Editing a nanobody against a DUF4158 domain-containing protein

The target is a DUF4158 domain-containing protein from Actinomycetes.

Target sequence, possibly a single domain of the protein: MARTIDEDELIEHWSLAGAELTLLAGKRGPTKLACALLLKFHQRHGQFPRGRTDLPDDAVEFVAKVVKVPAADLALYSWEGRTFE

Starting nanobody, numbered sequentially along the chain: QVQLVESGGGLVQAGGSLRLSCAASRRYSNLNAMAWFRQAPGKEREFVAKINLFTGSTTYGDSVKGRFTISRDKGKNTVYLQMDSLKPEDTAVYYCAADLGPDIYTSPEDWMYWGQGTQVTVSS

Modelled complex:
Amino acid sequence: MARTIDEDELIEHWSLAGAELTLLAGKRGPTKLACALLLKFHQRHGQFPRGRTDLPDDAVEFVAKVVKVPAADLALYSWEGRTFE
Amino acid sequence: QVQLVESGGGLVQAGGSLRLSCAASRRYSNLNAMAWFRQAPGKEREFVAKINLFTGSTTYGDSVKGRFTISRDKGKNTVYLQMDSLKPEDTAVYYCAADLGPDIYTSPEDWMYWGQGTQVTVSS
């Protein structure tokens, strides 16, 4: 069962600063959502996620609201180039 | 959770001025934008003004341009709405809104957090 992340933890670790939003402004849909998630995950863990299962569902839903992209769009993102080693 | 508290509403005569304030409870959140909306009885919620908390960039609704000014306390999640040259048609409940994402939207459904509103009444 996936861990539920409280809102304070979501805001603290999964929200984007203004400069980060600016970096993502040229991206759309699945790419924008995935890049935001990869950025915040890497900032917290010092490495990129090994795959979708490393990304908590609560974090995916939250970041989707922040970047204004449906969470379901993440399923369309190609993880090629962000490979798991 | 982000909580927004509006203050400064009241009764004022036409031609007068009021200053509204909105404070967000999360000082260290990445709130990117704050806005004011208003709703008169029987009407839809109308965009009034927004400010990007990172850049300071402001945008105004056409009906208030030149009369209202949105501003912020630097380093704080507090914004103000200075309302000058008030008219009876400015009578409404004024709502503060805040968002963590891009500030390119003026539709109410695009804003994540809302205050409970403060009444502004402009009499003849």
């Amino acid at each position: 069962m996936a861990r539920t992340i409280d809102e304070d933890e979501l805001i603290e670790h999964w929200s984007l600063a203004g400069a980060e939003l600016t970096l993502l402004a040229g991206k759309r849909g699945p790419t924008k959502l995935a890049c935001a998630l990869l950025l915040k995950f890497h900032q917290r863990h010092g490495q990129f996620p090994r795959g979708r299962t490393d990304l908590p569902d609560d974090a995916v839903e939250f970041v989707a609201k922040v970047v204004k992209v449906p969470a379901a769009d993440l399923a369309l993102y190609s993880w090629e180039g962000r490979t798991f080693e | 959770q982000v909580q927004l508290v509006e203050s400064g509403g009241g009764l004022v005569q036409a031609g007068g001025s009021l200053r509204l304030s909105c404070a967000a409870s999360r000082r260290y959140s990445n709130l990117n934008a704050m806005a004011w909306f208003r709703q008169a009885p029987g009407k839809e919620r109308e965009f009034v003004a927004k400010i990007n908390l990172f850049t300071g960039s402001t945008t105004y609704g056409d009906s208030v341009k030149g009369r209202f000014t949105i501003s912020r306390d630097k380093g704080k999640n507090t914004v103000y709405l200075q309302m000058d040259s008030l008219k009876p048609e400015d009578t409404a409940v004024y709502y503060c809104a805040a968002d963590l994402g891009p500030d390119i939207y003026t539709s109410p459904e695009d804003w994540m957090y809302w205050g409970q509103g403060t009444q502004v009444t402009v009499s003849s």

All structures and outcomes here are computed rather than measured, so real binding may differ.

The first design makes two edits in CDR3 of the starting nanobody, p.Pro102Glu and p.Tyr113Lys. Predicted affinity falls sharply. Beforehand, binder Pro102 rests against target Leu21 and binder Tyr113 forms a hydrogen bond with target Glu7. Afterwards the nanobody cannot be placed reliably on the target, so there are no new contacts to read, and the cost cannot be divided between the edits. The starting sequence remains the template, meaning the best design so far and the one that receives the next edits.

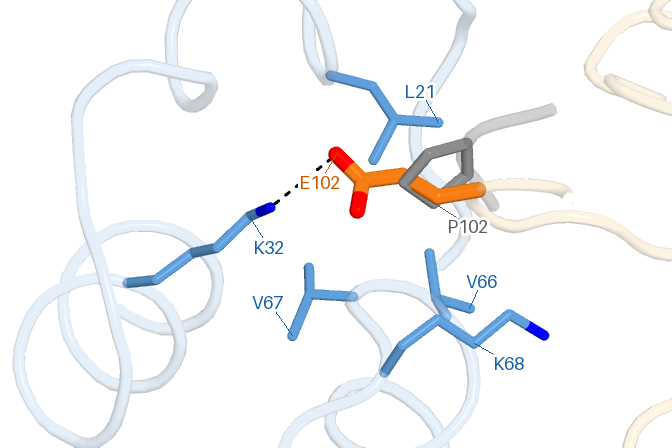
The site of p.Pro102Glu, with the old side chain in gray, the new one in orange, and target Leu21, Lys32, Val66, Val67 and Lys68 in blue. Only one of the repeated predictions is pictured each time, with dashes for its possible hydrogen bonds; the text counts only contacts that most of the models share.

The second design combines p.Phe54Glu in CDR2 with p.Tyr113Val in CDR3, and the predicted effect is strongly negative. In the template, binder Phe54 lies over target Gly18 and Ala19. Glutamate puts a charge in place of that ring, while valine at 113 has no hydroxyl to offer target Glu7. Again no trustworthy arrangement of the complex emerges. Both designs so far remove Tyr113, which suggests that it matters, though neither tests it alone.

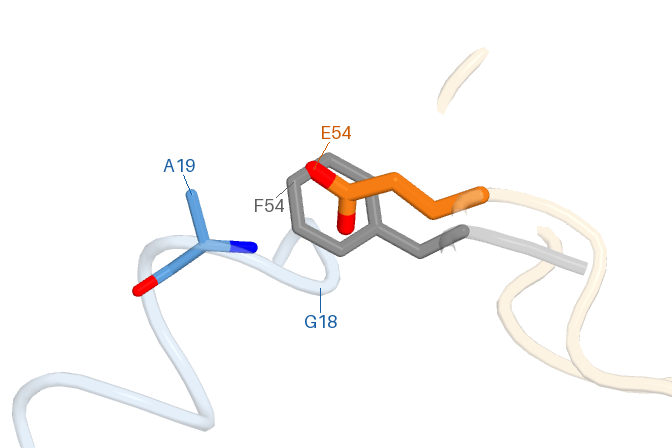
The p.Phe54Glu edit beside target Gly18 and Ala19.

With p.Ser29Lys, in CDR1, predicted affinity rises. Binder Ser29 only grazes target Ile11. The longer lysine lies along target Glu12, forms a salt bridge with it and makes a hydrogen bond to its backbone. Binder Tyr113 also settles against target Glu7. The likely lesson is that a short residue doing little at the interface can gain a partner if given enough reach and a complementary charge. Lys29 joins the template.

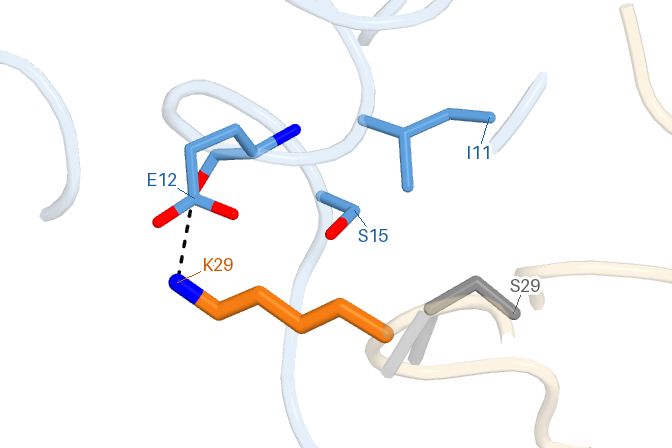
The p.Ser29Lys edit with target Ile11, Glu12 and Ser15.

Next come p.Leu100Ile and p.Asp110Gly, both in CDR3. Their predicted effect is large and negative. The contacts do not explain it: isoleucine touches target Phe62 and Val66 as leucine does, and glycine keeps the hydrogen bond from the binder backbone to target Lys68. Isoleucine branches closer to the backbone and glycine adds flexibility, so either might unsettle the loop, but that is conjecture. Neither edit is kept.

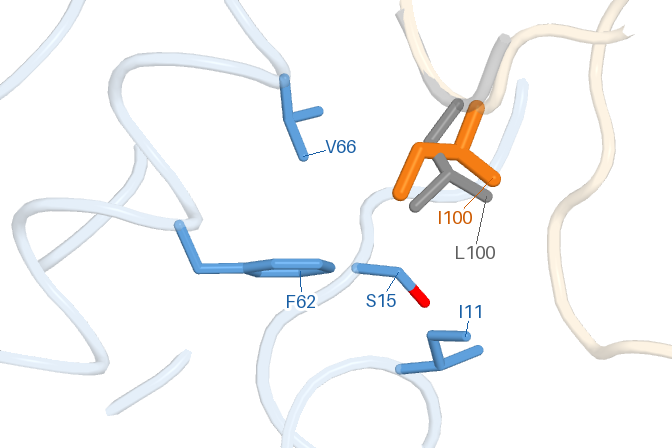
The p.Leu100Ile edit among target Ile11, Ser15, Phe62 and Val66.

The fifth design pairs p.Phe54Tyr in CDR2 with p.Leu100Phe in CDR3, and predicted affinity rises. Binder Tyr54 covers target Gly18 and Ala19 just as phenylalanine does. At position 100, leucine's contact with target Phe62 and Val66 gives way to a ring lying against target Ile11 and Phe62. Elsewhere, the backbone of binder Val2 gains a hydrogen bond to target Glu7, binder Tyr28 meets target Ile11, and binder Met112 meets target Phe62. A larger nonpolar side chain may fill the space between these target helices better, although the paired edits cannot be credited separately. Both pass into the template.

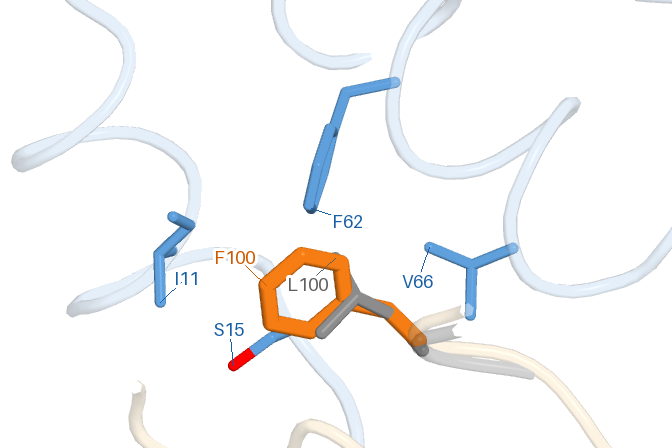
The p.Leu100Phe edit with target Ile11, Ser15, Phe62 and Val66.

When p.Asp99Ser and p.Tyr105Asp are made together in CDR3, predicted affinity falls. Both original residues engage target Lys68, Asp99 through a salt bridge and Tyr105 by lying against it. Neither replacement holds a lasting contact with the target, and binder Asp110 trades its backbone hydrogen bond to Lys68 for simple contact. An aspartate elsewhere in the loop thus fails to restore the salt bridge, presumably because a charge pair needs suitable geometry too. The template stays as it is.

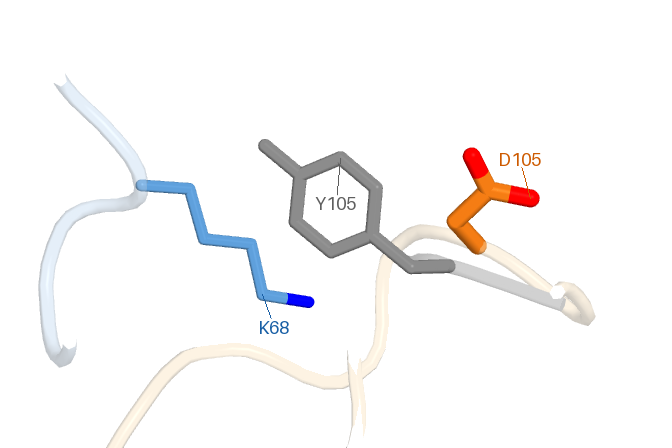
The p.Tyr105Asp edit and target Lys68.

The seventh design carries p.Tyr105Pro alone. The predicted effect is negative. Proline loses the tyrosine's contact with target Lys68, and over in CDR1, binder Asn32 loses a hydrogen bond to the backbone of target Gly18. A new contact between binder Phe100 and target Ser15 does not compensate. Since neither aspartate nor proline keeps hold of Lys68, the reach and broad face of tyrosine seem useful here, and the template retains it.

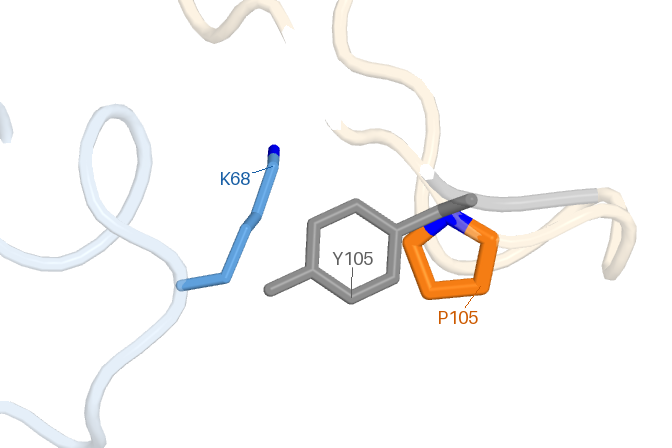
The p.Tyr105Pro edit and target Lys68.

The edit p.Asn32Gln lengthens a CDR1 side chain by one carbon, and its predicted effect is positive. Binder Asn32 forms hydrogen bonds to the target backbone at Leu16 and Gly18 and touches target Leu21. Glutamine keeps the Leu16 bond and the Leu21 contact but gives up Gly18. Other residues shift as well: binder Phe100 gains target Ser15 and leaves Phe62, binder Met112 gains target Val66, and binder Tyr54 comes away from target Gly18 and Ala19. These mixed changes offer no simple explanation, though the longer amide may let the nanobody sit more comfortably. Gln32 is carried forward.

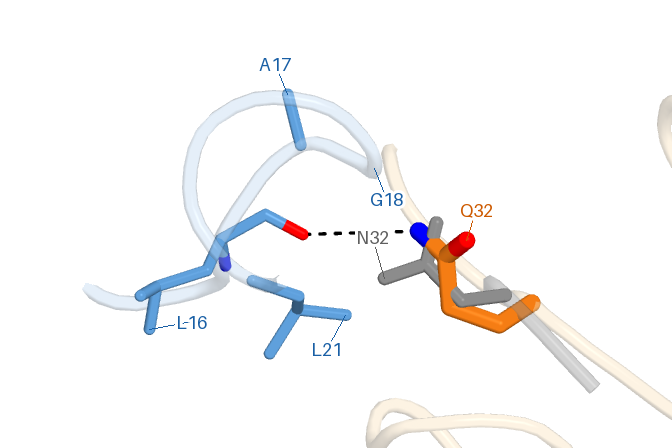
The p.Asn32Gln edit alongside target Leu16, Ala17, Gly18 and Leu21.

The ninth design changes neighbors in CDR3 with p.Gly101Asp and p.Pro102Lys. Predicted affinity falls steeply. Binder Gly101 sits lightly against target Leu21, Val66 and Lys68, whereas aspartate only brushes Leu21. Lysine gives up the proline's contact with Leu21 and just skims target Thr22. Although binder Phe100 picks up target Phe62 and Val66, CDR1 loosens: Asn30 loses its close fit with target Ser15 and its bond to that residue's backbone, and Gln32 loses its bond to the backbone of target Leu16. Edits in one loop can apparently disturb another. Both are dropped.

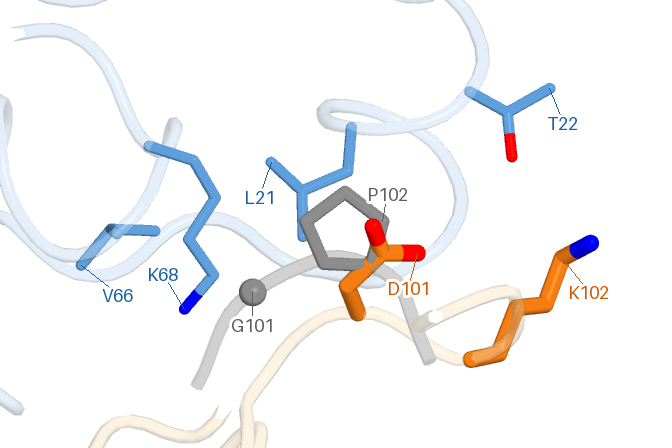
The p.Gly101Asp and p.Pro102Lys edits with target Leu21, Thr22, Val66 and Lys68.

For p.Phe100Leu with p.Tyr113Met, both in CDR3, the predicted effect is strongly negative. Leucine returns to target Phe62 and Val66, abandoning the contacts that Phe100 makes with target Ile11 and Ser15. Methionine finds no stable partner, so both the hydrogen bond and the close contact between binder Tyr113 and target Glu7 disappear. Either loss could contribute, and the template keeps both aromatic residues.

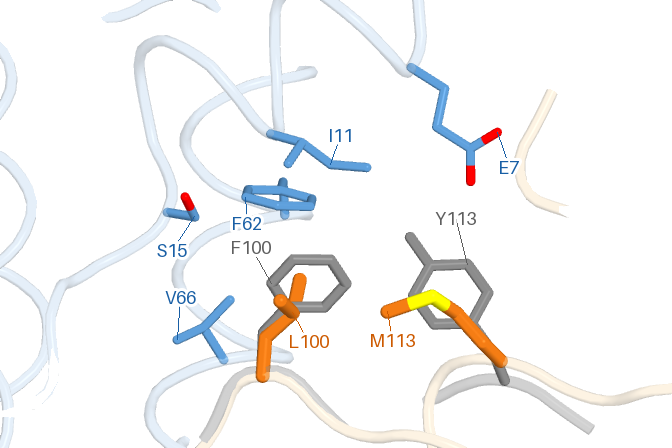
The p.Phe100Leu and p.Tyr113Met edits with target Glu7, Ile11, Ser15, Phe62 and Val66.

The eleventh design makes p.Asn30Tyr in CDR1, and predicted affinity falls a long way. Binder Asn30 fits along the target loop at Ser15, Leu16 and Ala17, with hydrogen bonds to both the side chain and the backbone of Ser15. Tyrosine touches the same residues but makes neither bond. Next door, binder Lys29 loses its whole hold on target Glu12. The bulky ring probably cannot reproduce the amide's close polar fit and displaces its neighbor too. Asn30 stays.

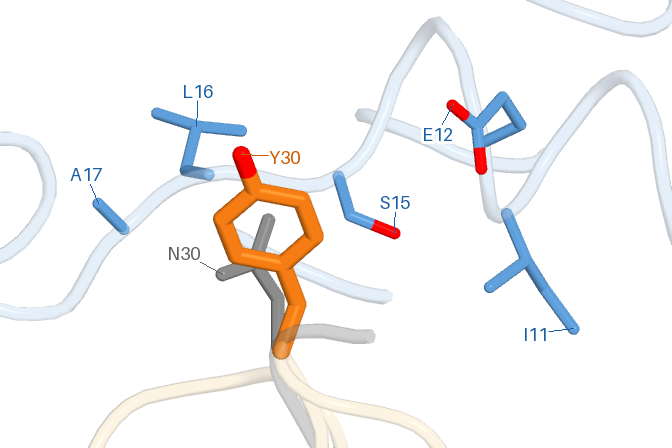
The p.Asn30Tyr edit near target Ile11, Glu12, Ser15, Leu16 and Ala17.

On its own, p.Phe100Ile in CDR3 has a large negative predicted effect. The template's ring lies against target Ile11 and Ser15, but with isoleucine the position of the nanobody becomes too uncertain to assign contacts. This single edit indicates that being hydrophobic is not enough at position 100. Size and shape probably matter, in keeping with the earlier fall when isoleucine appears here alongside another edit. The template is unchanged.

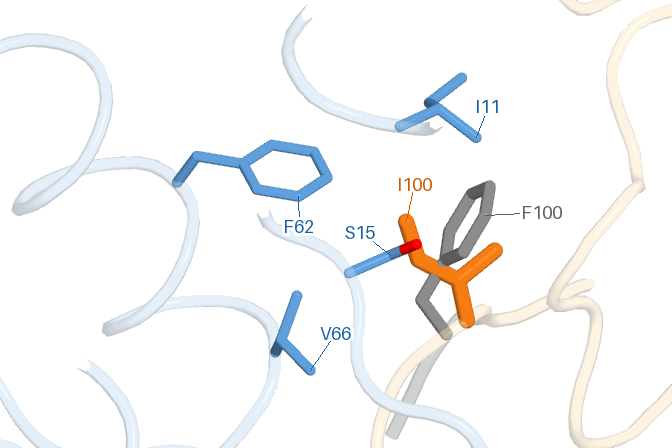
The site of p.Phe100Ile with target Ile11, Ser15, Phe62 and Val66.

The thirteenth design isolates p.Gly101Asp, and predicted affinity falls sharply. Aspartate makes only glancing contact with target Leu21 and Lys68, with no salt bridge to the lysine. Binder Gln32 loses its bond to the backbone of target Leu16 and binder Tyr105 leaves Lys68, while Phe100 again gains target Phe62 and Val66. Glycine does little directly, so its value probably lies in the room it leaves or the turn it allows CDR3 to make. This edit could by itself account for the ninth design's fall, and it is not kept.

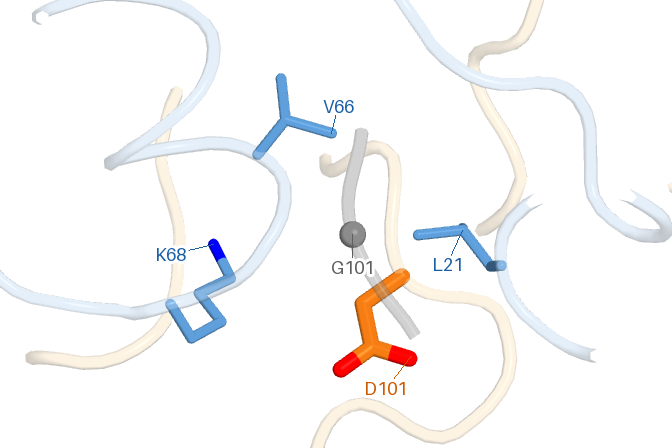
The p.Gly101Asp edit with target Leu21, Val66 and Lys68.

Exchanging one CDR3 aromatic for another, p.Tyr113Trp has a negative predicted effect. Tryptophan still rests against target Glu7 and also reaches target Ile11, but the hydrogen bond to Glu7 is gone. The extra nonpolar contact seems not to repay the loss of the tyrosine hydroxyl. That reading agrees with the designs carrying lysine, valine or methionine here, although each of those includes a second edit. Tyr113 remains in the template.

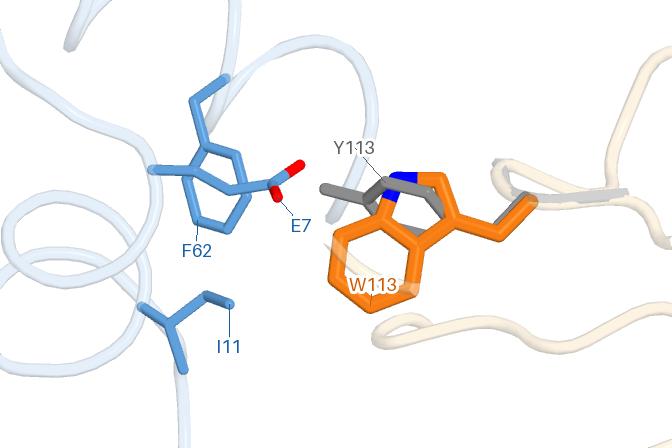
The p.Tyr113Trp edit beside target Glu7, Ile11 and Phe62.

Back in CDR1, p.Asn30Asp makes predicted affinity fall. Aspartate is nearly the same shape as asparagine, and it keeps the fit along target Ser15, Leu16 and Ala17 as well as the hydrogen bond to the serine side chain. It loses the bond to the Ser15 backbone, plausibly because a carboxylate cannot donate a hydrogen bond as an amide can. Binder Lys29 also loses its salt bridge to target Glu12. The cost is smaller than with tyrosine, but the template keeps asparagine.

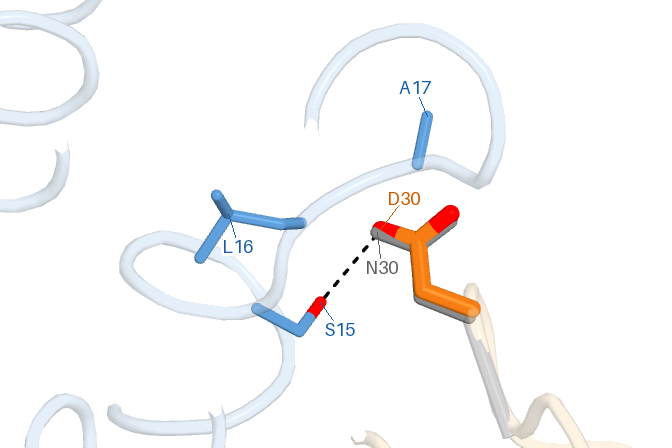
The p.Asn30Asp edit with target Ser15, Leu16 and Ala17.

The sixteenth design makes p.Pro102Glu alone, and predicted affinity is essentially unchanged. Glutamate preserves the proline's contact with target Leu21 and adds a salt bridge to target Lys32. The new pair may only offset the cost of taking charges out of water or of losing proline's rigidity. This tolerance points toward p.Tyr113Lys as the main trouble in the first design, though the template has changed since then. With no clear gain, Pro102 stays.

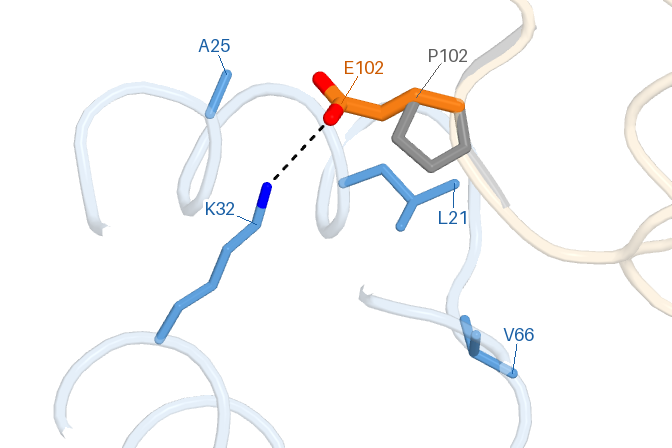
The p.Pro102Glu edit with target Leu21, Ala25, Lys32 and Val66.

The seventeenth design joins p.Tyr28Lys in CDR1 to p.Phe100Leu in CDR3. The predicted effect is strongly negative. Binder Lys28 forms a salt bridge with target Asp8 in place of the tyrosine's contact with target Ile11, and Leu100 again meets target Phe62 and Val66 instead of Ile11 and Ser15. At the nanobody's N terminus, the backbone bond from Val2 to target Glu7 gives way to one from Gln1 to target Asp8. Both edits take a ring away from Ile11, which may outweigh the new polar contacts, but their shares are unknown. Neither is adopted.

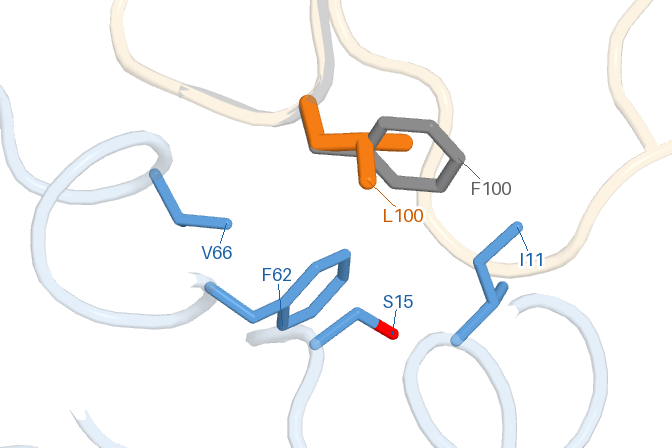
The p.Phe100Leu edit among target Ile11, Ser15, Phe62 and Val66.

The best design overall is the eighth, which carries p.Ser29Lys, p.Asn32Gln, p.Phe54Tyr and p.Leu100Phe. Its predicted affinity is far above that of the starting nanobody, and its interface is modelled with confidence.

Final sequence: QVQLVESGGGLVQAGGSLRLSCAASRRYKNLQAMAWFRQAPGKEREFVAKINLYTGSTTYGDSVKGRFTISRDKGKNTVYLQMDSLKPEDTAVYYCAADFGPDIYTSPEDWMYWGQGTQVTVSS

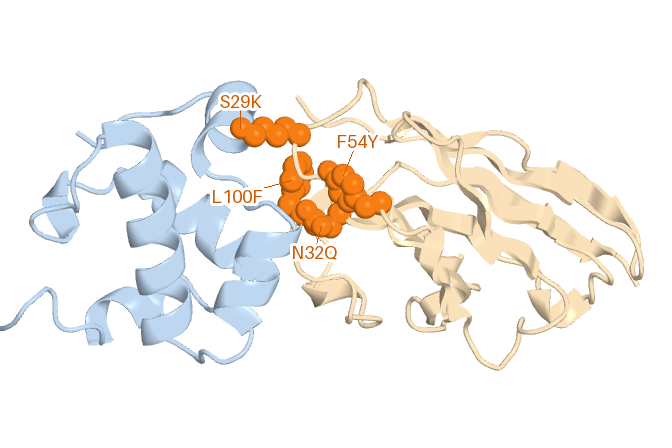
The whole final complex, with the target in pale blue, the binder in pale orange and the side chains that differ from the start as orange spheres.

Against this target, the predictions favor an interface carried by CDR1 and CDR3, with help from framework Val2. CDR2's Tyr54 ends up without a steady contact and has no demonstrated benefit of its own. In CDR1, the favored residues are positive ones facing the acidic helix, with Arg26 at target Asp8 and Lys29 at target Glu12, and neutral amides that bond to the target loop's backbone, with Asn30 at Ser15 and Gln32 at Leu16. Rings are favored around target Ile11, supplied by binder Tyr28 and Phe100, and tyrosine at 113 suits target Glu7. Binder Asp99, Tyr105 and the backbone of Asp110 hold target Lys68, while Met112 covers target Phe62, Lys65 and Val66. The roles of Val2, Arg26 and Met112 rest on contacts alone, and positions 28, 99 and 110 are edited only in pairs.

The predictions also favor keeping glycine at binder position 101, whereas 102 accepts either proline or glutamate. They argue against isoleucine at 100, aspartate at 101, a bulky ring or an acid at 30, and the replacements tried for the tyrosines at 105 and 113. An added salt bridge is no guarantee of higher predicted affinity: the one that helps here comes from a nearly idle position and leaves the existing contacts intact.